User: The target is an effector-associated domain-containing protein from Brasilonema.

Target sequence: MWGITGSQSSAQQKPTELWFNGDRLQQFHKALLSAFPTTAKLKQMVRFKLDENLEAIAGGANHSEVVSNLIEWADAEGRLEELLTAARKDNPGNPALKRFDEQMRGG

Starting minibinder: SEREEVDRIFRAARREVDRRLDEALAFVRRHAKPSLLAEMERIARRQAEGMRRRLEELRRAGFSPEEARYQAAVTLRTLRKNFGRLEDYIRRN

This is the structural model for those sequences.
């Protein structure tokens, strides 16, 4: 049984809130810091993969805060999974991000 | 009934999202450079739209009134933070 109108494959849609709790969001934060160690690299990924203005949606006093604000922005827009996918496409070799993605997919 | 109370809570939250969007758009129009105006308005509108979608999802989730108030408050706090960041960007640019 499948989600619905799309008559799609057995791939499941999961509400972002069910996938992301406090521990998961902290792990995501660490993974993003590892994959994008500077705001410039993060800004580029966000522009090219999400077509968004990082400084406008997630500006902060330091890079760690910017990453936190980006996650909060994505959560509020229901785009946490999209952000993870975009980050993975931009930095597919990063081990922390890969590990996080694998944990989210099927623990 | 509890269902009617939950619906009232989320309707009030949606009205507050709309009010805050109006305030954010007024700020954008007053302070953003002309070259940024369209982009900043689009960001504000998309953020409000995202919050409205979140509130509708929460309304359907089956929360008690107390849980609904908490979830609505969290949503509105997030919107305030998002609009604050947008405004800070505009002040710097």
């Amino acid at each position: 049984m499948w989600g619905i109108t799309g008559s799609q494959s057995s791939a499941q849609q999961k509400p972002t809130e069910l996938w992301f709790n406090g521990d998961r969001l902290q792990q995501f934060h660490k993974a993003l810091l590892s994959a994008f160690p500077t705001t410039a690299k993060l800004k580029q990924m966000v522009r090219f993969k999400l077509d968004e203005n990082l400084e406008a949606i997630a500006g902060g006093a330091n890079h760690s805060e910017v990453v936190s604000n980006l996650i909060e922005w994505a959560d509020a827009e229901g785009r946490l999974e999209e952000l993870l996918t975009a980050a993975r496409k931009d930095n597919p070799g990063n081990p922390a991000l890969k590990r996080f993605d694998e944990q989210m997919r099927g623990g | 009934s509890e269902r009617e109370e939950v619906d009232r809570i989320f309707r009030a939250a949606r009205r507050e999202v709309d009010r805050r969007l109006d305030e954010a758009l007024a700020f954008v129009r007053r302070h953003a450079k002309p070259s940024l105006l369209a982009e900043m308005e689009r960001i504000a509108r998309r953020q409000a739209e995202g919050m409205r979608r979140r509130l509708e999802e929460l309304r359907r989730a089956g929360f008690s009134p107390e849980e609904a108030r908490y979830q609505a408050a969290v949503t509105l706090r997030t919107l305030r933070k998002n609009f604050g960041r947008l405004e800070d960007y505009i002040r710097r640019n």

All structures and effects here are computed, with each outcome drawn from a comparison of predicted interfaces rather than from measurement.

What does R46K/N82M/Y89Q do to the binder? R46, in helix 2, grazes target E77. In helix 3, N82 brushes target W73 and A76, and Y89 rests against target E55 and A56.

Reply: It is predicted to impair binding severely, and no reliable complex emerges. Y89 has the firmest contacts of the three, so its loss is a suspect, but the swaps cannot be separated here.

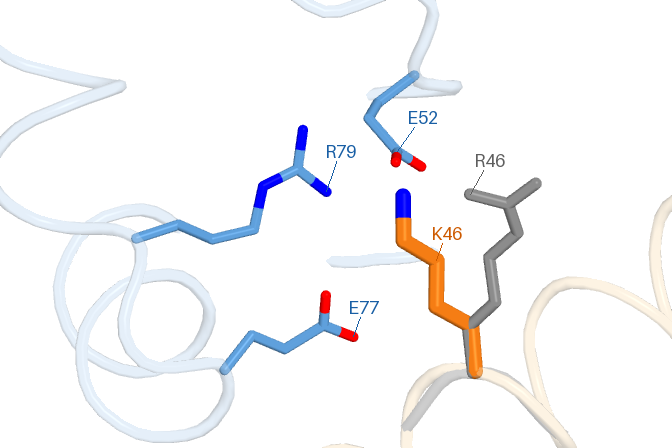
R46K overlaid on the starting pose near target E52, E77 and R79, with the old side chain gray, the new one orange and target residues blue. Dashes in these pictures mark polar contacts in a single prediction; only those that persist from model to model count as bonds in the text.

User: And M40L/R54G/R85W? Binder M40 touches target A56, while R54 forms salt bridges with target E17 and D75. Binder R85 pairs with target E72, hydrogen-bonds to N69 and the I57 backbone, and lies against A58.

Reply: Predicted affinity decreases sharply, with no dependable placement on the target. Removing two arginines that face acidic residues is a plausible cause, though neither is tested alone.

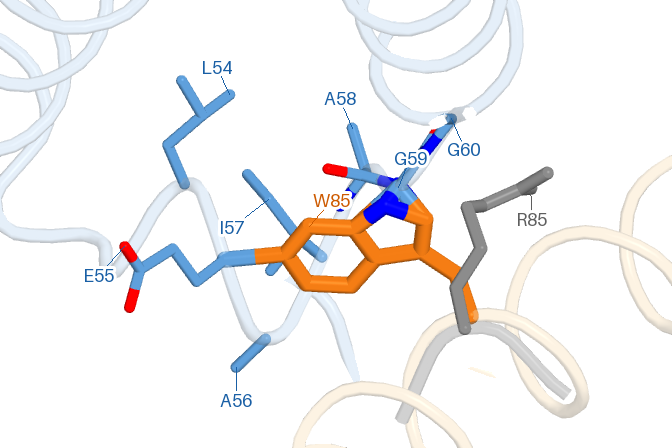
R85W beside target residues L54 through G60.

User: What about Q47M? The binder's Q47, in helix 2, leans on target W73.

Reply: This is predicted to improve binding, and it becomes the template. M47 settles against target I57 instead, and binder R54 adds close contact with target D75. A flexible, nonpolar side chain probably suits the hydrophobic surface around I57 better than an amide does.

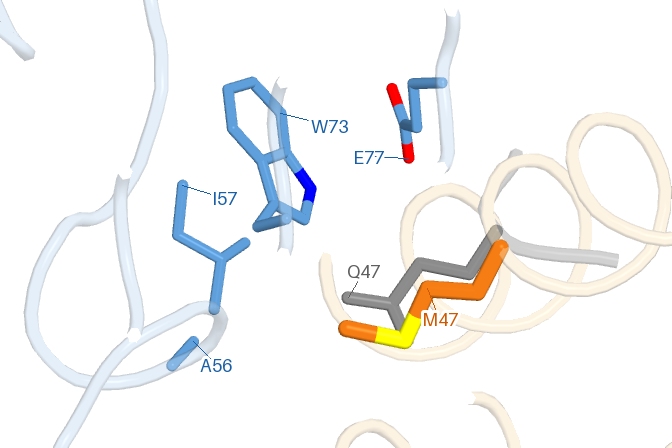
Q47M with target A56, I57, W73 and E77.

User: In this template, binder Y89 hydrogen-bonds to target N53 as well as covering E55 and A56. How does Y89L fare?

Reply: The mutant is predicted to bind far more weakly and has no convincing pose. Leucine is hydrophobic but offers neither the flat ring nor the hydroxyl, and either could matter.

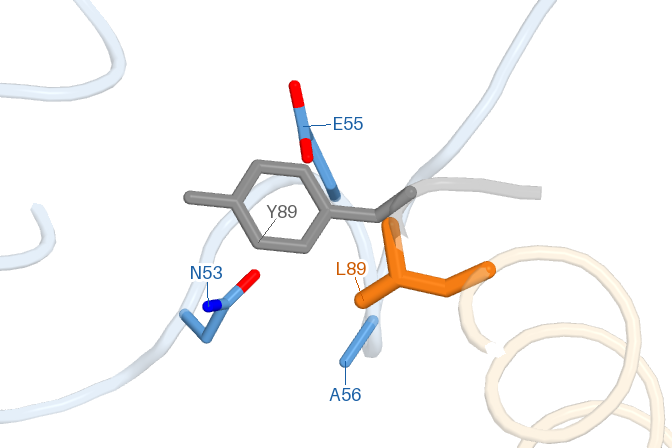
Y89L with target N53, E55 and A56.

User: And R54I? Binder R54 lies against target D75 and A76, bonding to both the carboxylate and the backbone of D75.

Reply: That is expected to hurt badly. I54 still touches target A76 but loses D75 entirely. The arginine's reach, charge and hydrogen bonding seem to supply what a short hydrophobic group cannot.

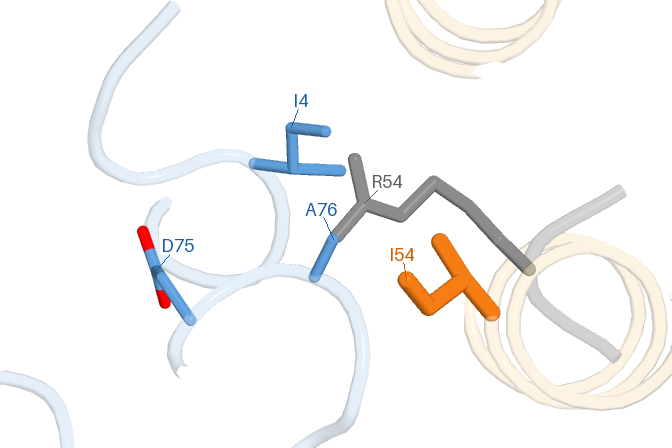
R54I with target I4, D75 and A76.

User: How about L25I, in binder helix 1, where the leucine has no lasting contact with the target?

Reply: Predicted affinity is essentially unchanged, and the template stays. I25 also remains clear of the target, as suits a conservative swap away from the interface.

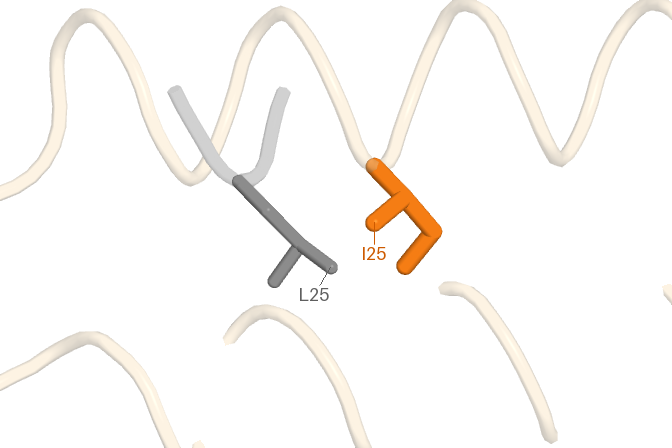
L25I, with no target residue near enough to draw.

User: What happens with E39G/M40T/R54H? Binder E39 forms a salt bridge with target R47, M40 meets target A56, and R54 holds target D75.

Reply: The mutant is far inferior by the score, and its position is uncertain. Histidine is shorter than arginine and mostly neutral, so it probably cannot hold D75, while glycine removes another charge pair and may loosen helix 2. Their separate shares are unknown.

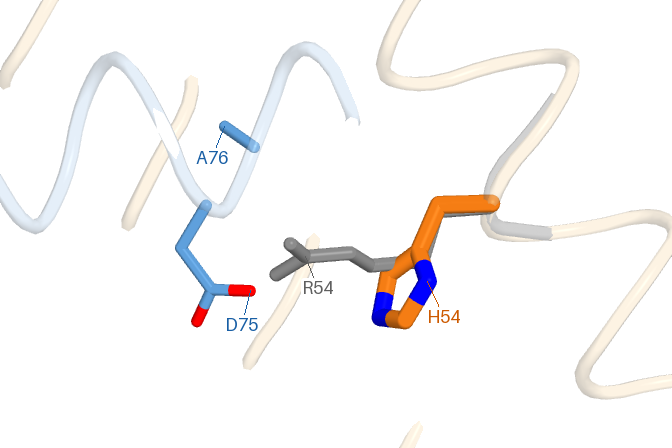
R54H overlaid on the template's pose near target D75 and A76.

User: And E39V alone, at the binder glutamate that pairs with target R47?

Reply: It is predicted to impair binding greatly, leaving no trustworthy complex. Valine cannot form that salt bridge, and its branched shape is also less favorable in a helix. Either could contribute.

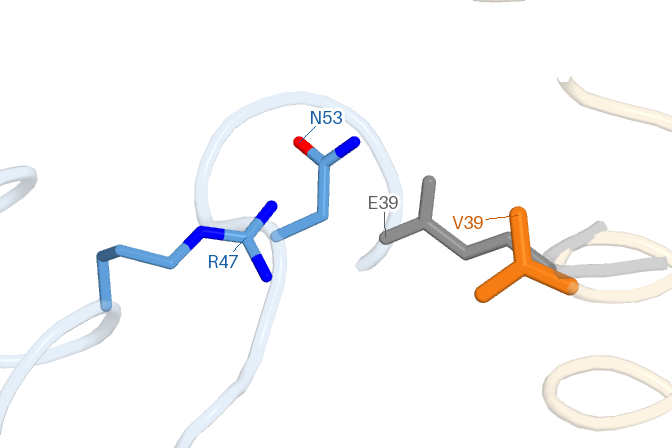
E39V overlaid on the template's pose near target R47 and N53.

User: What of M47Q/Y89K? Binder M47 touches target I57, and Y89 meets target N53, E55 and A56.

Reply: Predicted affinity falls steeply, and the binder finds no reliable pose. M47Q merely restores the starting sequence, which has one, so Y89K is the likely cause. A positive charge near target E55 appears to be no substitute for the ring.

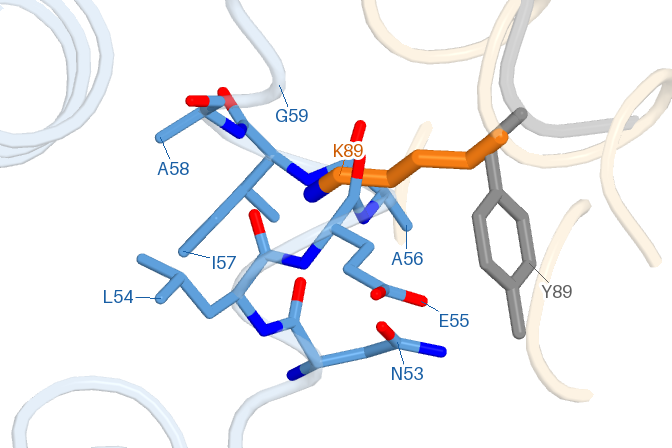
Y89K overlaid on the template's pose beside target N53 through G59.

User: Consider I43Y/R92S. Binder I43 sits against target I57, and R92 only skims target E55.

Reply: The pair is expected to hurt considerably. Y43 hydrogen-bonds to target E52 and the N53 backbone and touches N53, A56 and I57, while S92 makes no lasting contact. However, the binder shifts and its R54 loses target D75. The bulkier ring may win local contacts at that anchor's expense, though R92S could contribute.

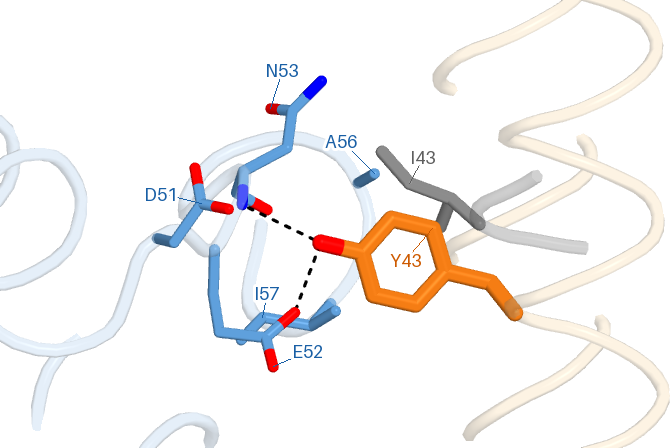
I43Y with target D51, E52, N53, A56 and I57.

User: What does Y89R do at the binder tyrosine facing target N53, E55 and A56?

Reply: It is predicted to bind much more weakly, with no credible pose. Arginine can donate hydrogen bonds and could in principle pair with E55, so polar groups alone seem insufficient here.

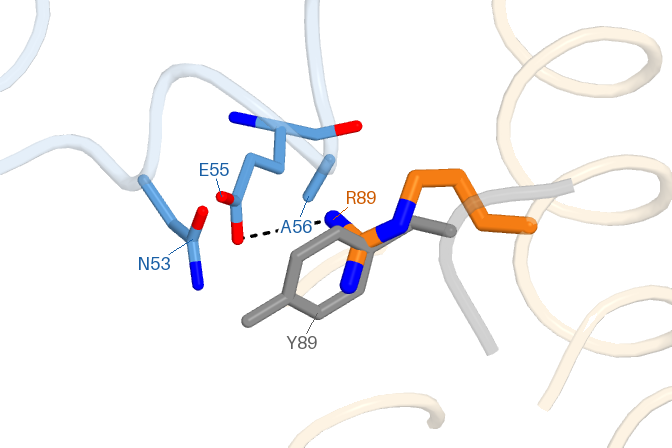
Y89R with target N53, E55 and A56.

User: And Y89I, against those same target residues?

Reply: By the score it is greatly inferior. I89 still touches target E55 and A56 but cannot hydrogen-bond to N53. The binder moves: its R46 gains a salt bridge with target D51, while M40 leaves target A56, and I43 and M47 leave target I57. Taken together, the swaps at 89 suggest that tyrosine's ring and hydroxyl help seat the binder.

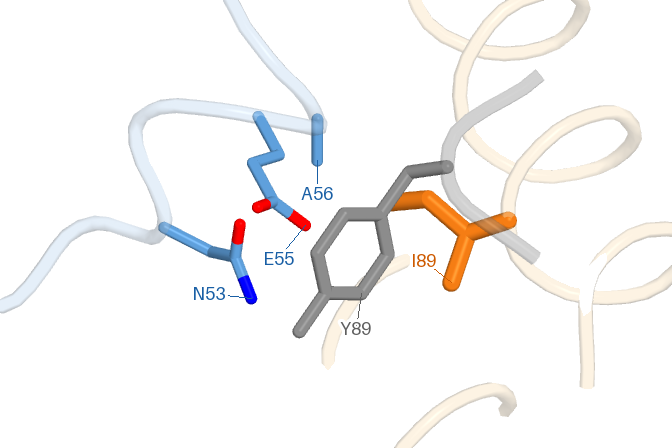
Y89I with target N53, E55 and A56.

User: How does M47K/M51I do? In binder helix 2, M47 rests on target I57 and M51 on target A76.

Reply: Predicted affinity increases greatly, making this the template. K47 lies along target W73 and E77, hydrogen-bonding to the W73 backbone and forming a salt bridge with E77. I51 touches target A76 and E77. Binder R46 now pairs with target D51 and escapes the like charge of target R79, although M40 and I43 lose their contacts with target A56 and I57. A better fit around E77 may explain the gain, but neither swap is isolated.

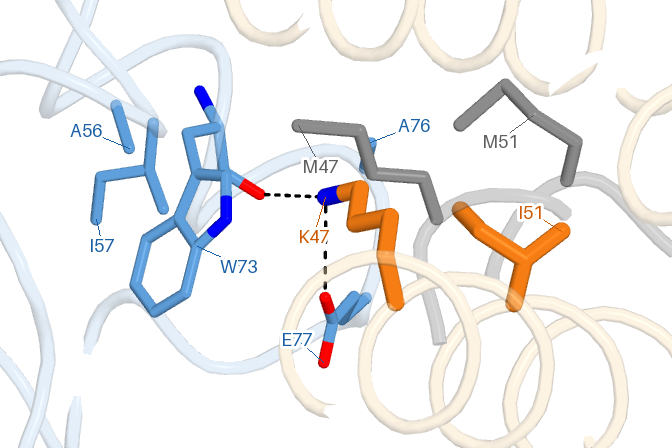
M47K/M51I with target A56, I57, W73, A76 and E77.

User: What about R42E/K47E/Q71A? Binder R42 sits near the like-charged target R47, binder K47 engages target W73 and E77, and binder Q71 grazes target E17.

Reply: This is predicted to impair binding heavily, and no placement is dependable. R42E might relieve one repulsion, but K47E would set a negative charge against target E77. That is a likely culprit, though unproven among three swaps.

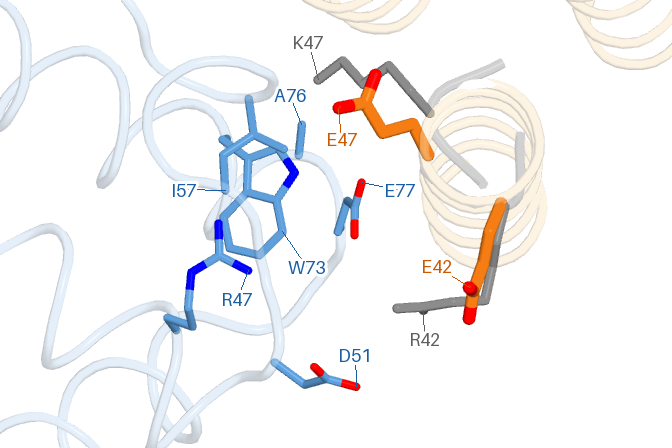
K47E and R42E with target R47, D51, I57, W73, A76 and E77.

User: And T78L? Binder T78, in helix 3, nestles against target E72 and A76.

Reply: Expect it to hurt a great deal. L78 keeps only E72, and binder K47 loses its backbone bond to target W73 and its packing on W73 and E77, even as R54 gains a salt bridge with target D75. Leucine may be too large here, prying nearby contacts apart.

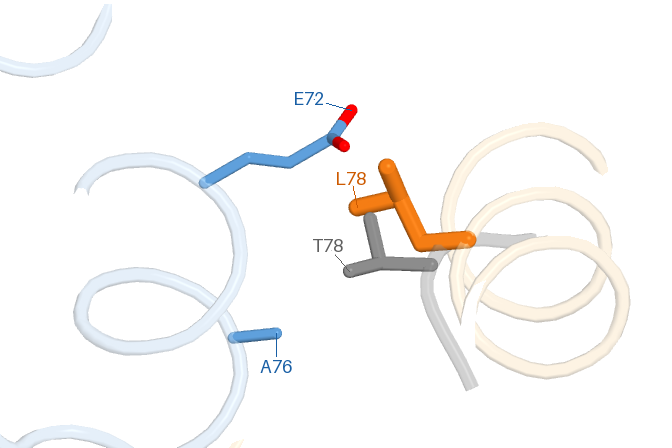
T78L with target E72 and A76.

User: What comes of L36N/K47M/N82L? Binder L36 has no persistent target contact, K47 engages target W73 and E77, and N82 touches target W73.

Reply: The mutant is predicted to bind more tightly and becomes the template. N36 stays off the target, M47 returns to target I57, and L82 lies on target W73. The pose shifts: binder R46 trades target D51 for E77, again near R79, binder R53 bonds to the target's E77 backbone, and I51 leaves target A76. Leucine plausibly suits the tryptophan ring better than asparagine, but no swap can claim the gain alone. Lysine at 47 appears dispensable in this setting.

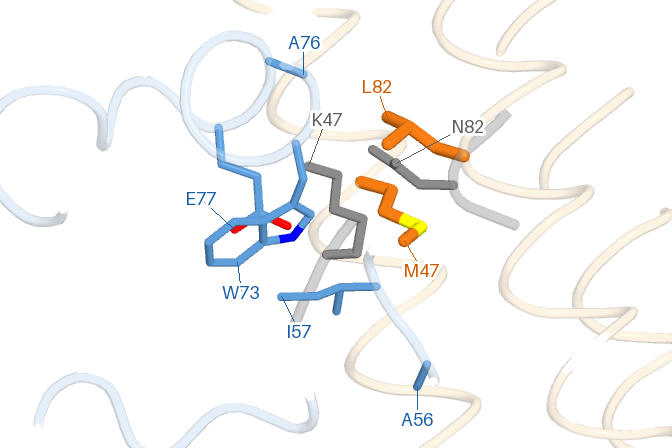
K47M and N82L with target A56, I57, W73, A76 and E77.

User: And G50E/R54K/L82F? Binder G50 lightly touches target A76 and E77, R54 grips target D75, and L82 meets target W73.

Reply: Predicted affinity decreases, so the template stands. E50 presses against target E77, F82 reaches target I57 and W73, and K54 has no lasting contact. As the binder shifts, its M47 leaves target I57 and its R53 loses the E77 backbone. Losing D75 and bringing two acids together could each cost something, and the phenylalanine's own effect is unknown.

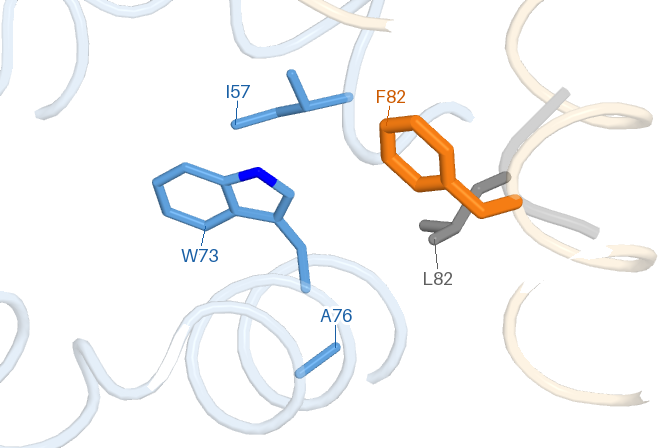
L82F with target I57, W73 and A76.

User: Which design comes out best overall?

Reply: The one carrying L36N/Q47M/M51I/N82L relative to the start. It is predicted to bind far more tightly than the starting design, and its interface is modelled with confidence.

Its sequence: SEREEVDRIFRAARREVDRRLDEALAFVRRHAKPSNLAEMERIARRMAEGIRRRLEELRRAGFSPEEARYQAAVTLRTLRKLFGRLEDYIRRN

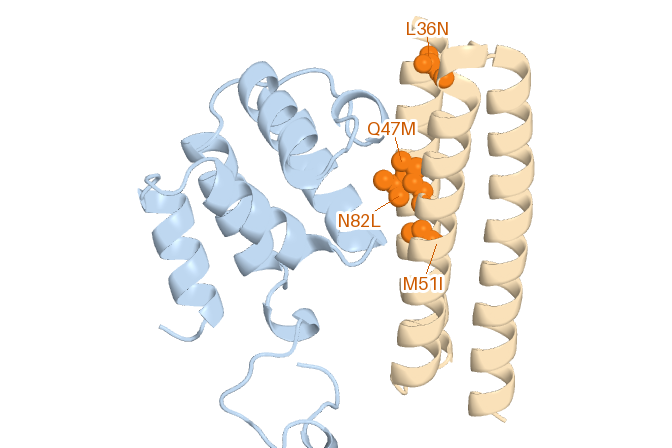
The final complex, with the target pale blue, the binder pale orange and side chains that differ from the start as orange spheres.

User: What does this target want from a binder?

Reply: The predictions favor nonpolar packing flanked by charge pairs, presented by binder helices 2 and 3. Binder M40 covers target A56, I43 and M47 cover target I57, and L82 covers target W73. Position 47 accepts methionine or, alongside I51, a lysine that reaches target E77.

Single swaps give the firmest evidence. They favor tyrosine at binder 89 for target N53, E55 and A56, arginine at 54 for target D75, and a compact threonine at 78 beside target E72. They also favor keeping glutamate at 39, although its salt bridge with target R47 is not among the final contacts. Binder K81 and R85 pair with target E72, R46 pairs with target E52 and E77, and R53 bonds to the E77 backbone, but none is tested alone.

The predictions argue against aliphatic or basic replacements at binder 89, shorter side chains at 54, valine at 39 and extra bulk at 78. Less certainly, they disfavor a large ring at 43 and acids facing target E77. New contacts are not enough in themselves, since several mutants gain some, give up established ones and are predicted to bind more weakly.